Antibody Fv design against YybR

The target is YybR, a putative helix-turn-helix transcriptional regulator. The site is a mostly helical surface with a few adjoining loop residues. Nothing here is measured: structures and binding effects alike are computational predictions.

Target sequence: MKPNTDIICVKSLKKIMEIFGGKWSFLIMGELHDGAKRFNEMNRNLGISTKALSDALKSLEANGIITRTVYPTSPVTVEYSLTEKGRDFEQVFIEMRNWGMKWLKNDI

Starting Fv: VH: QVQLVQSGAEVKKPGSSVKVSCKASGGSISFWIYTISWVRQAPGQGLEWMGGIIIFFGTTNYAQKFQGRVTITADESTSTAYMELSSLRSEDTAVYYCARINTRGVIIVWGQGTTVTVSS VL: DIQMTQSPSSVSTSVGDRVTITCRASQDIDDYLAWYQQKPGKAPKLLIYDADRLDSGVPSRFSGSGSGTDFTLTISTLQPEDFATYYCQQSKSLPFTFGGGTKVDIK

Predicted structure:
């Protein structure tokens, strides 16, 4: 069986780069690994600007990596959580980190 | 909110070493984005930053005062950071805290503290 | 190293009073300043970060101000549960450094 894997691979890699091209995406995904969080909690825990966090969350949501859930409380509560698609990226994180530890530790 | 749980109190003799553990309650991926600092407090005294580790890179920084005596490490498979202080003296008697810091260096989570007593 | 000079070292005051604690950095730290509260036998707790941002769950009677080298923590109406020692901390540069602490006692 010889599927057309070269075309699928190129399209998949391009999409991955579009999803994770922002520098905060990995930190946000790591923060949400432990459960749903509100905007201000993530902002506090990561220490990034409100604009940077907002832009990164919009991108991750648009790509199906996270979900934004609105609860009818007073005031309204908004939480962000990883989707199944977002959680599946964990093994990729592990391999990227392992490669970085091996090859990049002294360059950083 | 992720918790940092430290190992129990220790009584040590001068000249020996102590190794304090700091376990994060989150999953391994969450731990890998952490930066962990170690801060100590001698009895009746203020807070003193000892050093820290950026987990993702394994990069360590130590306060000059502790350079050569302190070693900070992490084990990602157990989500645990360690601080080892060697050549202990009575002045090293203190509560030792691990702490998660954010990218601006703010301590957002404190461990419960580990009392280390150095006496003959 | 950036030295943090905190004053006063202690204050005895009454419930309902306004308490002001100051922290001075030996060089410009922009807004890289946090305040912590520590009660006896407990780990410190974050009160204020980025000089003036209140941490979640911290009562609104606490406020922080300042930038550059001079910073202030204010407790507008002291409550019995505010008996504690307060520390400032700079995070502009390594090594991170703390003020010497201010012990707030209720008379």

Binder residues carry the prefix H: or L: for the heavy or light chain, and target residues have none. Numbering runs sequentially along each chain rather than by an antibody scheme.

At the start, CDR-H1 lies between the helical stretches Leu27 to Asp34 and Glu90 to Arg97, and CDR-H2 reaches Arg97 and Ile108. CDR-H3 follows Arg44 to Gly47, where a helix runs into a loop, while the light chain meets Asn43 and Arg44. Each mutant is compared with the parent sequence, meaning the best design so far.

1. Leucine in place of H:Ile33, glutamate in place of H:Ile55 and threonine in place of H:Ile108, versus the parent sequence: a large advantage to the parent in predicted binding. In the parent, H:Ile33 of CDR-H1 rests against Leu27, Gly30 and Glu31, and the backbone of H:Ile55 in CDR-H2 hydrogen-bonds to Arg97. H:Ile108 of CDR-H3 lies on Arg44 and Asn45, with a backbone hydrogen bond to Arg44. The mutant has no reliable pose, so its contacts are unknown. Making two hydrophobic side chains polar may unsettle these loops, but no single change can be blamed.

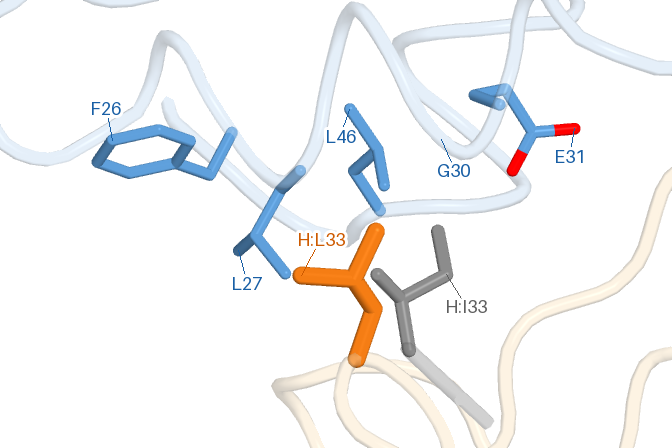
Leucine in place of H:Ile33, overlaid on the parent's pose near Leu27, Gly30 and Glu31, with the old side chain gray, the new one orange and target residues blue. These views use one predicted model apiece and draw its polar contacts as dashes; only those that persist from model to model count as bonds in the text.

2. Tyrosine in place of H:Arg100 and glycine in place of H:Asn102 are predicted to render the binder far less potent than the parent sequence. Both positions are in CDR-H3, where H:Arg100 forms a salt bridge with Glu31, and H:Asn102 hydrogen-bonds to the Arg44 backbone while touching Leu46 and Gly47. The mutant cannot be placed with confidence. Tyrosine has no positive charge and glycine no side chain, so the loop plausibly loses two anchors while becoming more flexible.

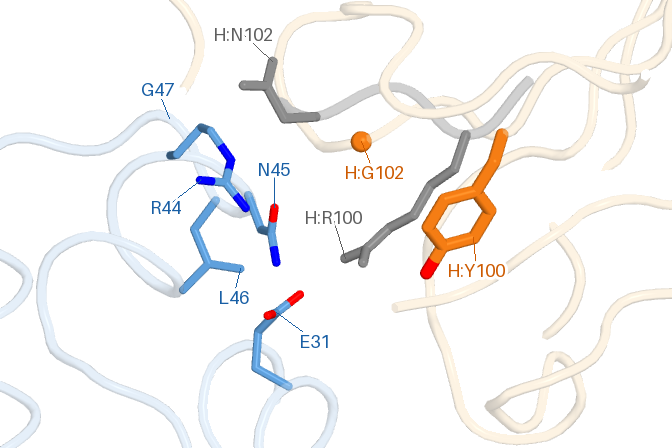
Tyrosine in place of H:Arg100 and glycine in place of H:Asn102, with Glu31 and Arg44 to Gly47.

3. Asparagine in place of H:Ser30 and phenylalanine in place of H:Arg100: expected to be a much poorer binder than the parent sequence. H:Ser30 in CDR-H1 hydrogen-bonds to both Asp34 and the Gly30 backbone. No dependable complex emerges for the mutant. Asparagine is polar but may be too long to reproduce those bonds, and phenylalanine cannot replace the salt bridge to Glu31.

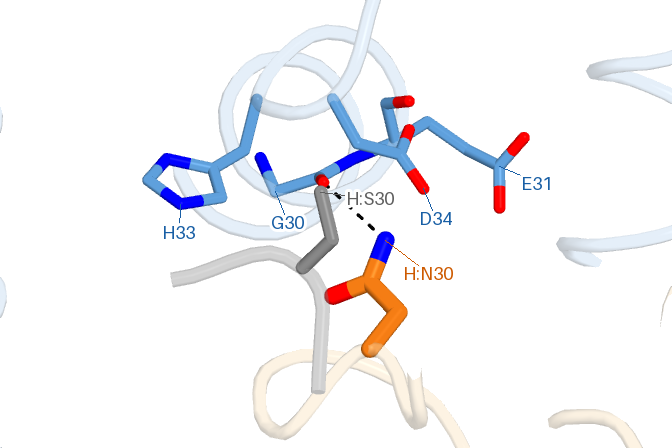
Asparagine in place of H:Ser30, with Gly30, Glu31, His33 and Asp34.

4. With tryptophan in place of H:Ile33 and isoleucine in place of H:Phe56, the mutant is predicted to bind worse than the parent sequence. H:Phe56 of CDR-H2 lies against Arg97 and hydrogen-bonds to it through the binder's backbone. The mutant's pose is uncertain. An indole may be too bulky for the space by Leu27 and Gly30, while isoleucine lacks the flat aromatic face that suits an arginine neighbour.

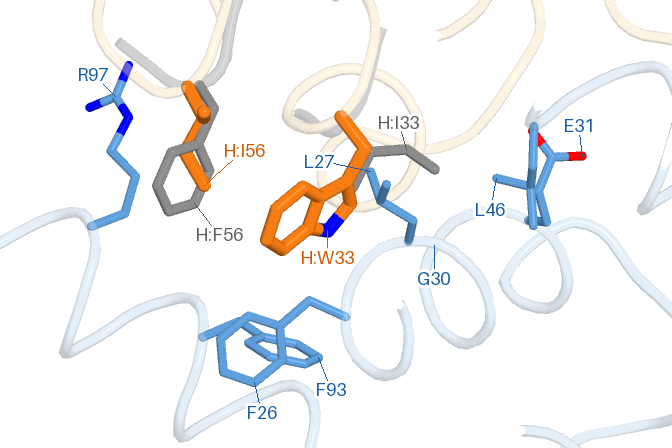
Tryptophan in place of H:Ile33 and isoleucine in place of H:Phe56, with Leu27, Gly30, Glu31, Phe93 and Arg97.

5. If valine is introduced in place of H:Ile33 and threonine in place of H:Asn102, the computed verdict for binding is severe impairment. The changes look modest, yet the model finds no convincing placement. Valine may fall short of the Leu27 patch that isoleucine covers, and threonine may not reach the Arg44 backbone as asparagine does.

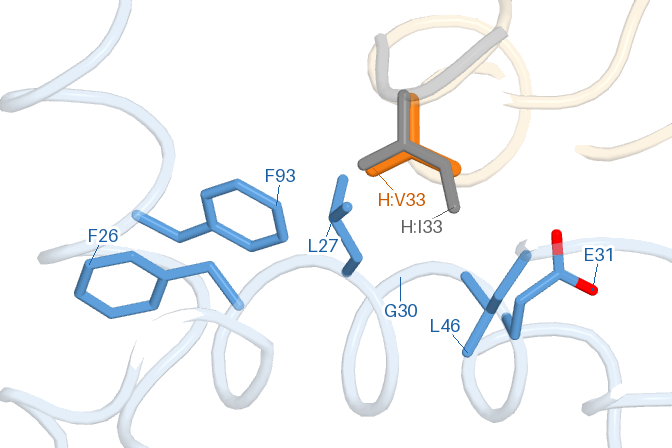
Valine in place of H:Ile33, with Phe26, Leu27, Gly30 and Glu31.

6. Proline in place of H:Gly26 and glutamate in place of H:Ser30, versus the parent sequence: predicted binding strongly favors the parent. H:Gly26 in CDR-H1 only grazes Asp34, whereas H:Ser30 hydrogen-bonds to it. The new contacts cannot be read reliably. Glutamate would bring negative charge close to Glu31 and Asp34, and proline could restrict the loop's backbone.

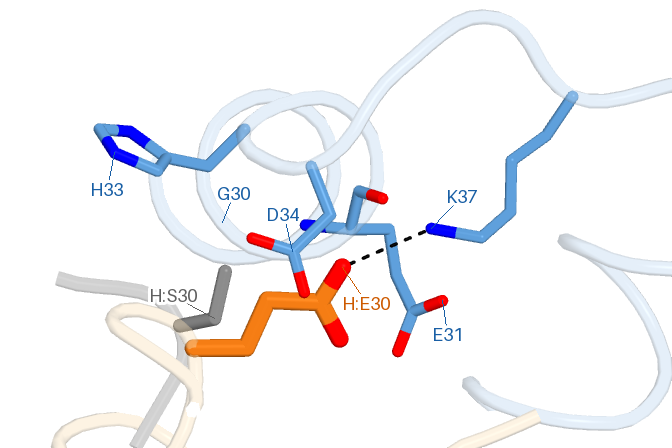
Glutamate in place of H:Ser30, with Gly30, Glu31, Asp34 and Lys37.

7. Histidine in place of H:Arg100 and isoleucine in place of H:Thr103 may, by the prediction, leave the binder much less potent than the parent sequence. H:Thr103 in CDR-H3 pairs backbone to backbone with Leu46 and also hydrogen-bonds to the main chain of Leu46 and Gly47. Isoleucine lacks its hydroxyl, and histidine is shorter than arginine and mostly neutral. The pose is unresolved, as with both earlier replacements of H:Arg100. This suggests that the Glu31 salt bridge matters, although each of those mutants carries a second change.

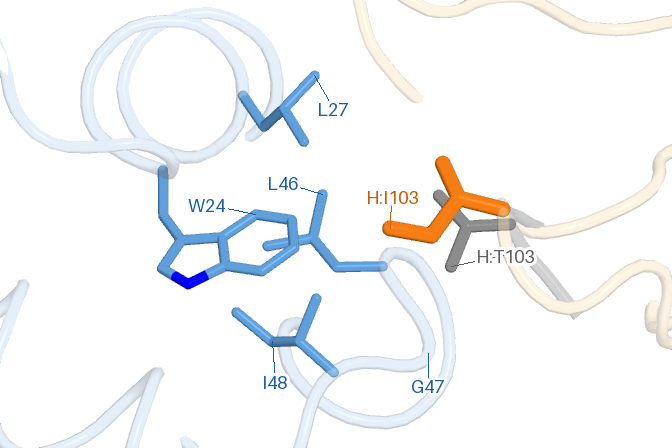
Isoleucine in place of H:Thr103, with Trp24, Leu46, Gly47 and Ile48.

8. Arginine in place of H:Ile55 and glutamine in place of L:Asp55: modelled as a far poorer binder than the parent sequence. L:Asp55 in CDR-L2 forms a salt bridge with Arg44, which neutral glutamine cannot keep. The new arginine would sit near Arg97 and might repel it. Without a trustworthy pose, both explanations remain tentative. The starting design is still the parent sequence.

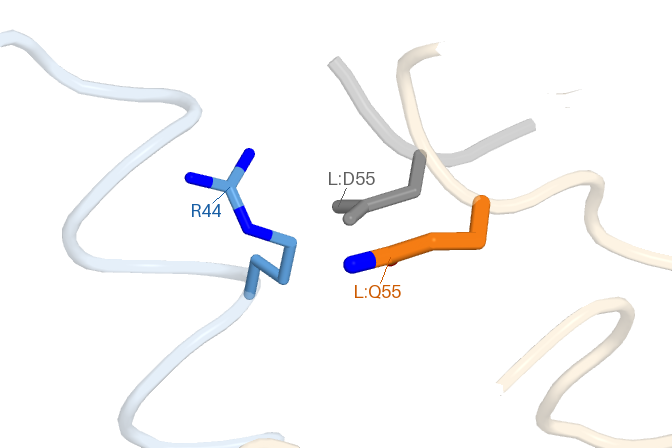
Glutamine in place of L:Asp55, with Arg44.

9. With leucine in place of both H:Gly58 and H:Thr103, the prediction is that the mutant binds better than the parent sequence. In CDR-H2, H:Gly58 hardly reaches Met101 and Lys105, whereas H:Leu58 settles against Met101. H:Leu103 gives up threonine's additional hydrogen bonds but keeps the backbone pairing with Leu46, and it now contacts Trp24 and Leu46. Added hydrophobic contact at either position could account for the gain. Both changes are carried forward.

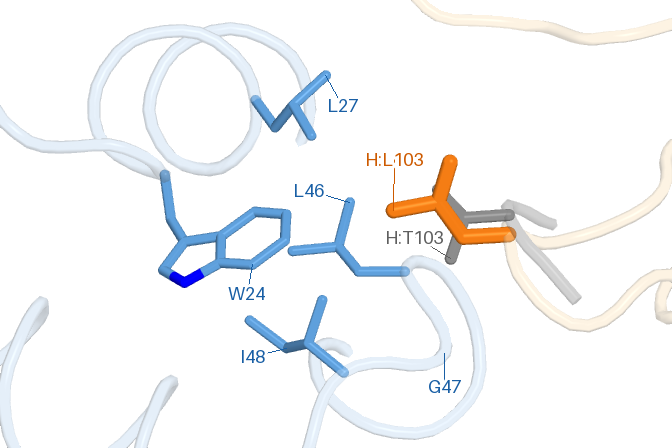
Leucine in place of H:Thr103, with Trp24, Leu27, Leu46 and Gly47.

10. If phenylalanine goes in place of H:Ser30 and glycine in place of H:Ile101, the predicted verdict for binding is impairment. The new ring reaches Met29, Gly30, Glu90 and Phe93, but serine's hydrogen bond to Asp34 is gone. So are the backbone bonds from H:Gly27 to Asp34 and from H:Phe56 to Arg97, and the contact of H:Phe57 with Ile108. The bulk may be displacing its neighbours. H:101 in CDR-H3 has no lasting target contact before or after, though glycine could loosen that loop. The parent sequence stands.

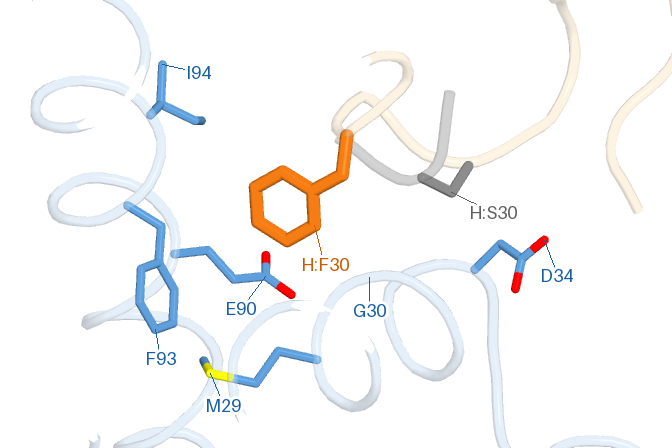
Phenylalanine in place of H:Ser30, with Met29, Gly30, Asp34, Glu90 and Phe93.

11. Tryptophan in place of H:Ile29, leucine in place of H:Trp32 and methionine in place of H:Phe57, versus the parent sequence: advantage to the mutant in computed binding. In CDR-H1, H:Trp29 keeps isoleucine's contacts with His33, Glu90 and Phe93 and adds Met29, Gly30 and Phe89, apparently filling more of the space between the helices. H:Leu32 stays on Arg97 and trades Ile94 for Phe93, which H:Ile33 now touches too. In CDR-H2, flexible H:Met57 retains Ile108 and adds Gly100, Met101, Leu104 and Lys105. Broader packing is the likely benefit, though the contributions cannot be separated. All three changes are kept.

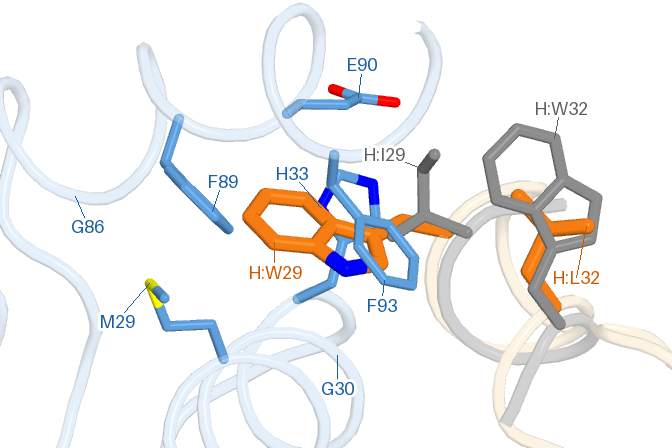
Tryptophan in place of H:Ile29 and leucine in place of H:Trp32, with Met29, His33, Phe89, Glu90 and Phe93.

12. Serine in place of H:Gly26 and lysine in place of L:Leu94 are expected to make the binder more potent than the parent sequence. H:Ser26 only brushes Asp34, as glycine does, and L:94 in CDR-L3 has no persistent target contact with either side chain. Nearby, H:Ser30 recovers its hydrogen bond to the Gly30 backbone, present at the start but absent in the parent. The contacts of the changed residues themselves do not explain the result. Both changes enter the parent sequence.

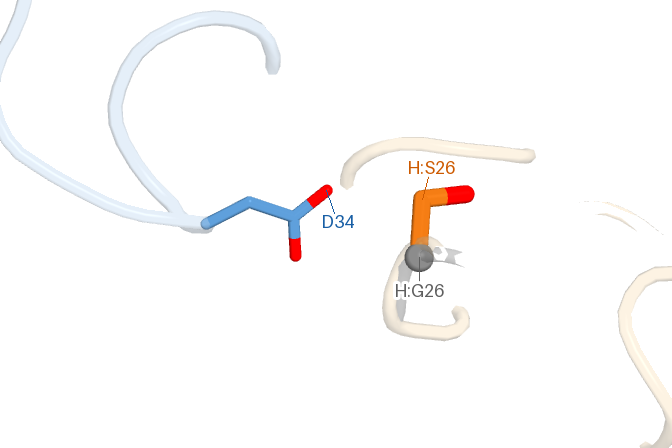
Serine in place of H:Gly26, with Asp34.

13. Tryptophan in place of H:Tyr34 and tyrosine in place of H:Met57: predicted to be a better binder than the parent sequence. In this parent, H:Met57 touches Gly100, Met101 and Ile108. H:Tyr57 lies on Gly100, Met101 and Lys105 and hydrogen-bonds to the Gly100 backbone, a combination that suits a ring tipped with a hydroxyl. In CDR-H1, H:Tyr34 has only a glancing contact with Asp34, and H:Trp34 has no steady partner. Elsewhere, H:Trp29 gains a hydrogen bond to the Phe26 backbone, while packing is lost between H:Ile33 and Glu31 and between L:Asp55 and Arg44. The new bonds may outweigh these losses. Both changes are retained.

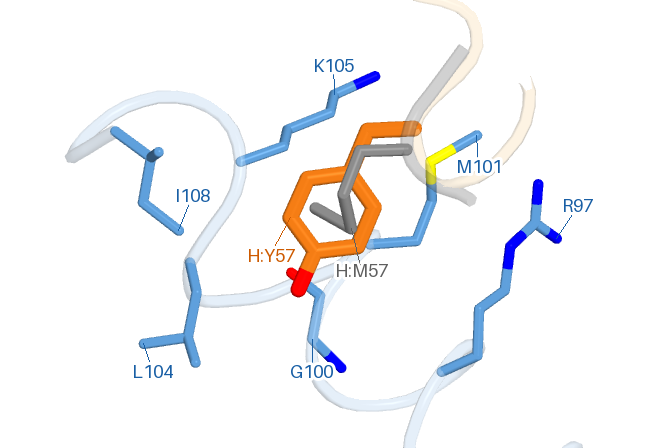
Tyrosine in place of H:Met57, with Gly100, Met101, Lys105 and Ile108.

14. With leucine in place of H:Trp29 and phenylalanine in place of H:Ser30, the mutant is computed to bind far worse than the parent sequence. H:Leu29 reaches only His33, Glu90 and Phe93, like the original isoleucine, and cannot hydrogen-bond to Phe26. H:Phe30 leans on Gly30, Glu31 and Asp34 but makes neither of serine's hydrogen bonds. H:Tyr57 also loses its bond to Gly100. Added packing of H:Ile33 with Glu31, H:Tyr57 with Ile108 and L:Asp55 with Arg44 seems insufficient to compensate. Neither change is kept.

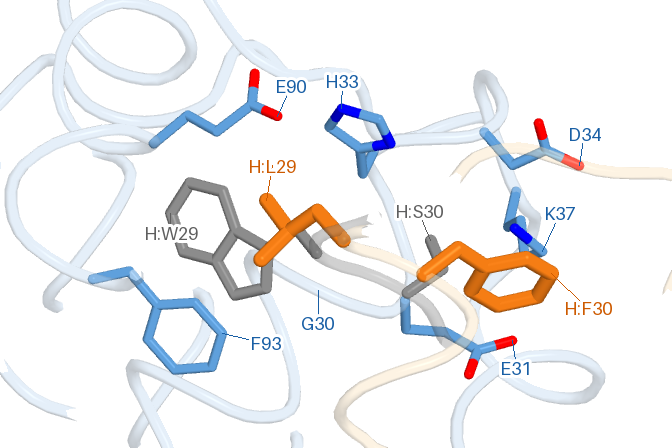
Leucine in place of H:Trp29 and phenylalanine in place of H:Ser30, with Gly30, His33, Asp34, Glu90 and Phe93.

15. If tryptophan is put in place of H:Tyr57 and valine in place of H:Leu103, the modelled verdict for binding is impairment. H:Trp57 covers Gly100, Met101 and Ile108 but lacks the Lys105 contact and the hydrogen bond to Gly100. H:Val103 touches Leu46 and keeps the backbone pairing, yet appears too short to reach Trp24. H:Trp29 loses its bond to Phe26, while L:Asp55 regains packing with Arg44. Either change could be responsible, and both are dropped.

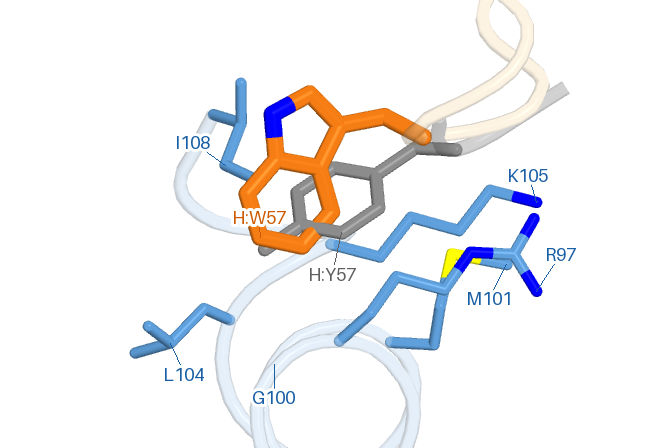
Tryptophan in place of H:Tyr57, with Gly100, Met101, Lys105 and Ile108.

The best design overall is mutant 13, which has a confidently modelled interface and is predicted to bind far better than the start. It carries H:Ser26, H:Trp29, H:Leu32, H:Trp34, H:Tyr57, H:Leu58, H:Leu103 and L:Lys94.

Final Fv: VH: QVQLVQSGAEVKKPGSSVKVSCKASSGSWSFLIWTISWVRQAPGQGLEWMGGIIIFYLTTNYAQKFQGRVTITADESTSTAYMELSSLRSEDTAVYYCARINLRGVIIVWGQGTTVTVSS VL: DIQMTQSPSSVSTSVGDRVTITCRASQDIDDYLAWYQQKPGKAPKLLIYDADRLDSGVPSRFSGSGSGTDFTLTISTLQPEDFATYYCQQSKSKPFTFGGGTKVDIK

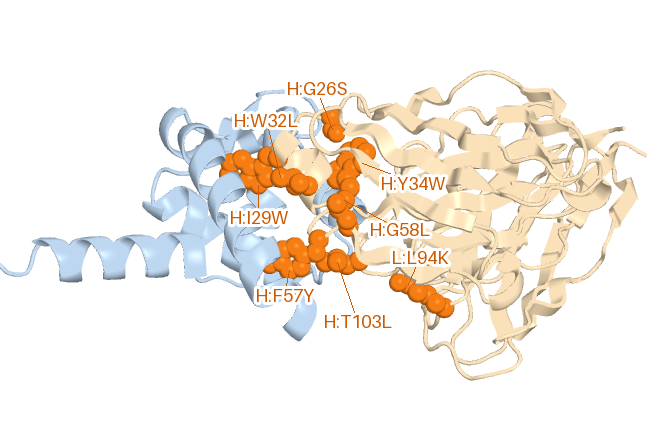
The whole final complex, with the target pale blue, the binder pale orange and side chains that differ from the start as orange spheres.

Against YybR, the predictions favor broader hydrophobic contact built around preserved polar anchors. Every mutant combines changes, so preferences at single positions are inferences. In CDR-H1, the favored pattern is a large aromatic at H:29 between the helices, a small hydrogen-bonding serine at H:30 beside Asp34, and aliphatic side chains at H:32 and H:33, with isoleucine at the latter. CDR-H2 does best with phenylalanine at H:56 against Phe93 and Arg97, tyrosine at H:57 bonded to Gly100, and leucine at H:58 on Met101. In CDR-H3, H:Asn102 and H:Ile108 hold the stretch around Arg44, and leucine at H:103 reaches Trp24.

Three salt bridges persist in the best design: H:Arg100 with Glu31, L:Asp55 with Arg44, and the untested framework residue H:Glu76 with Arg97. The predictions disfavor designs that remove either of the first two, put charge at H:55, enlarge H:Ser30, or shrink H:Trp29 or H:Leu103.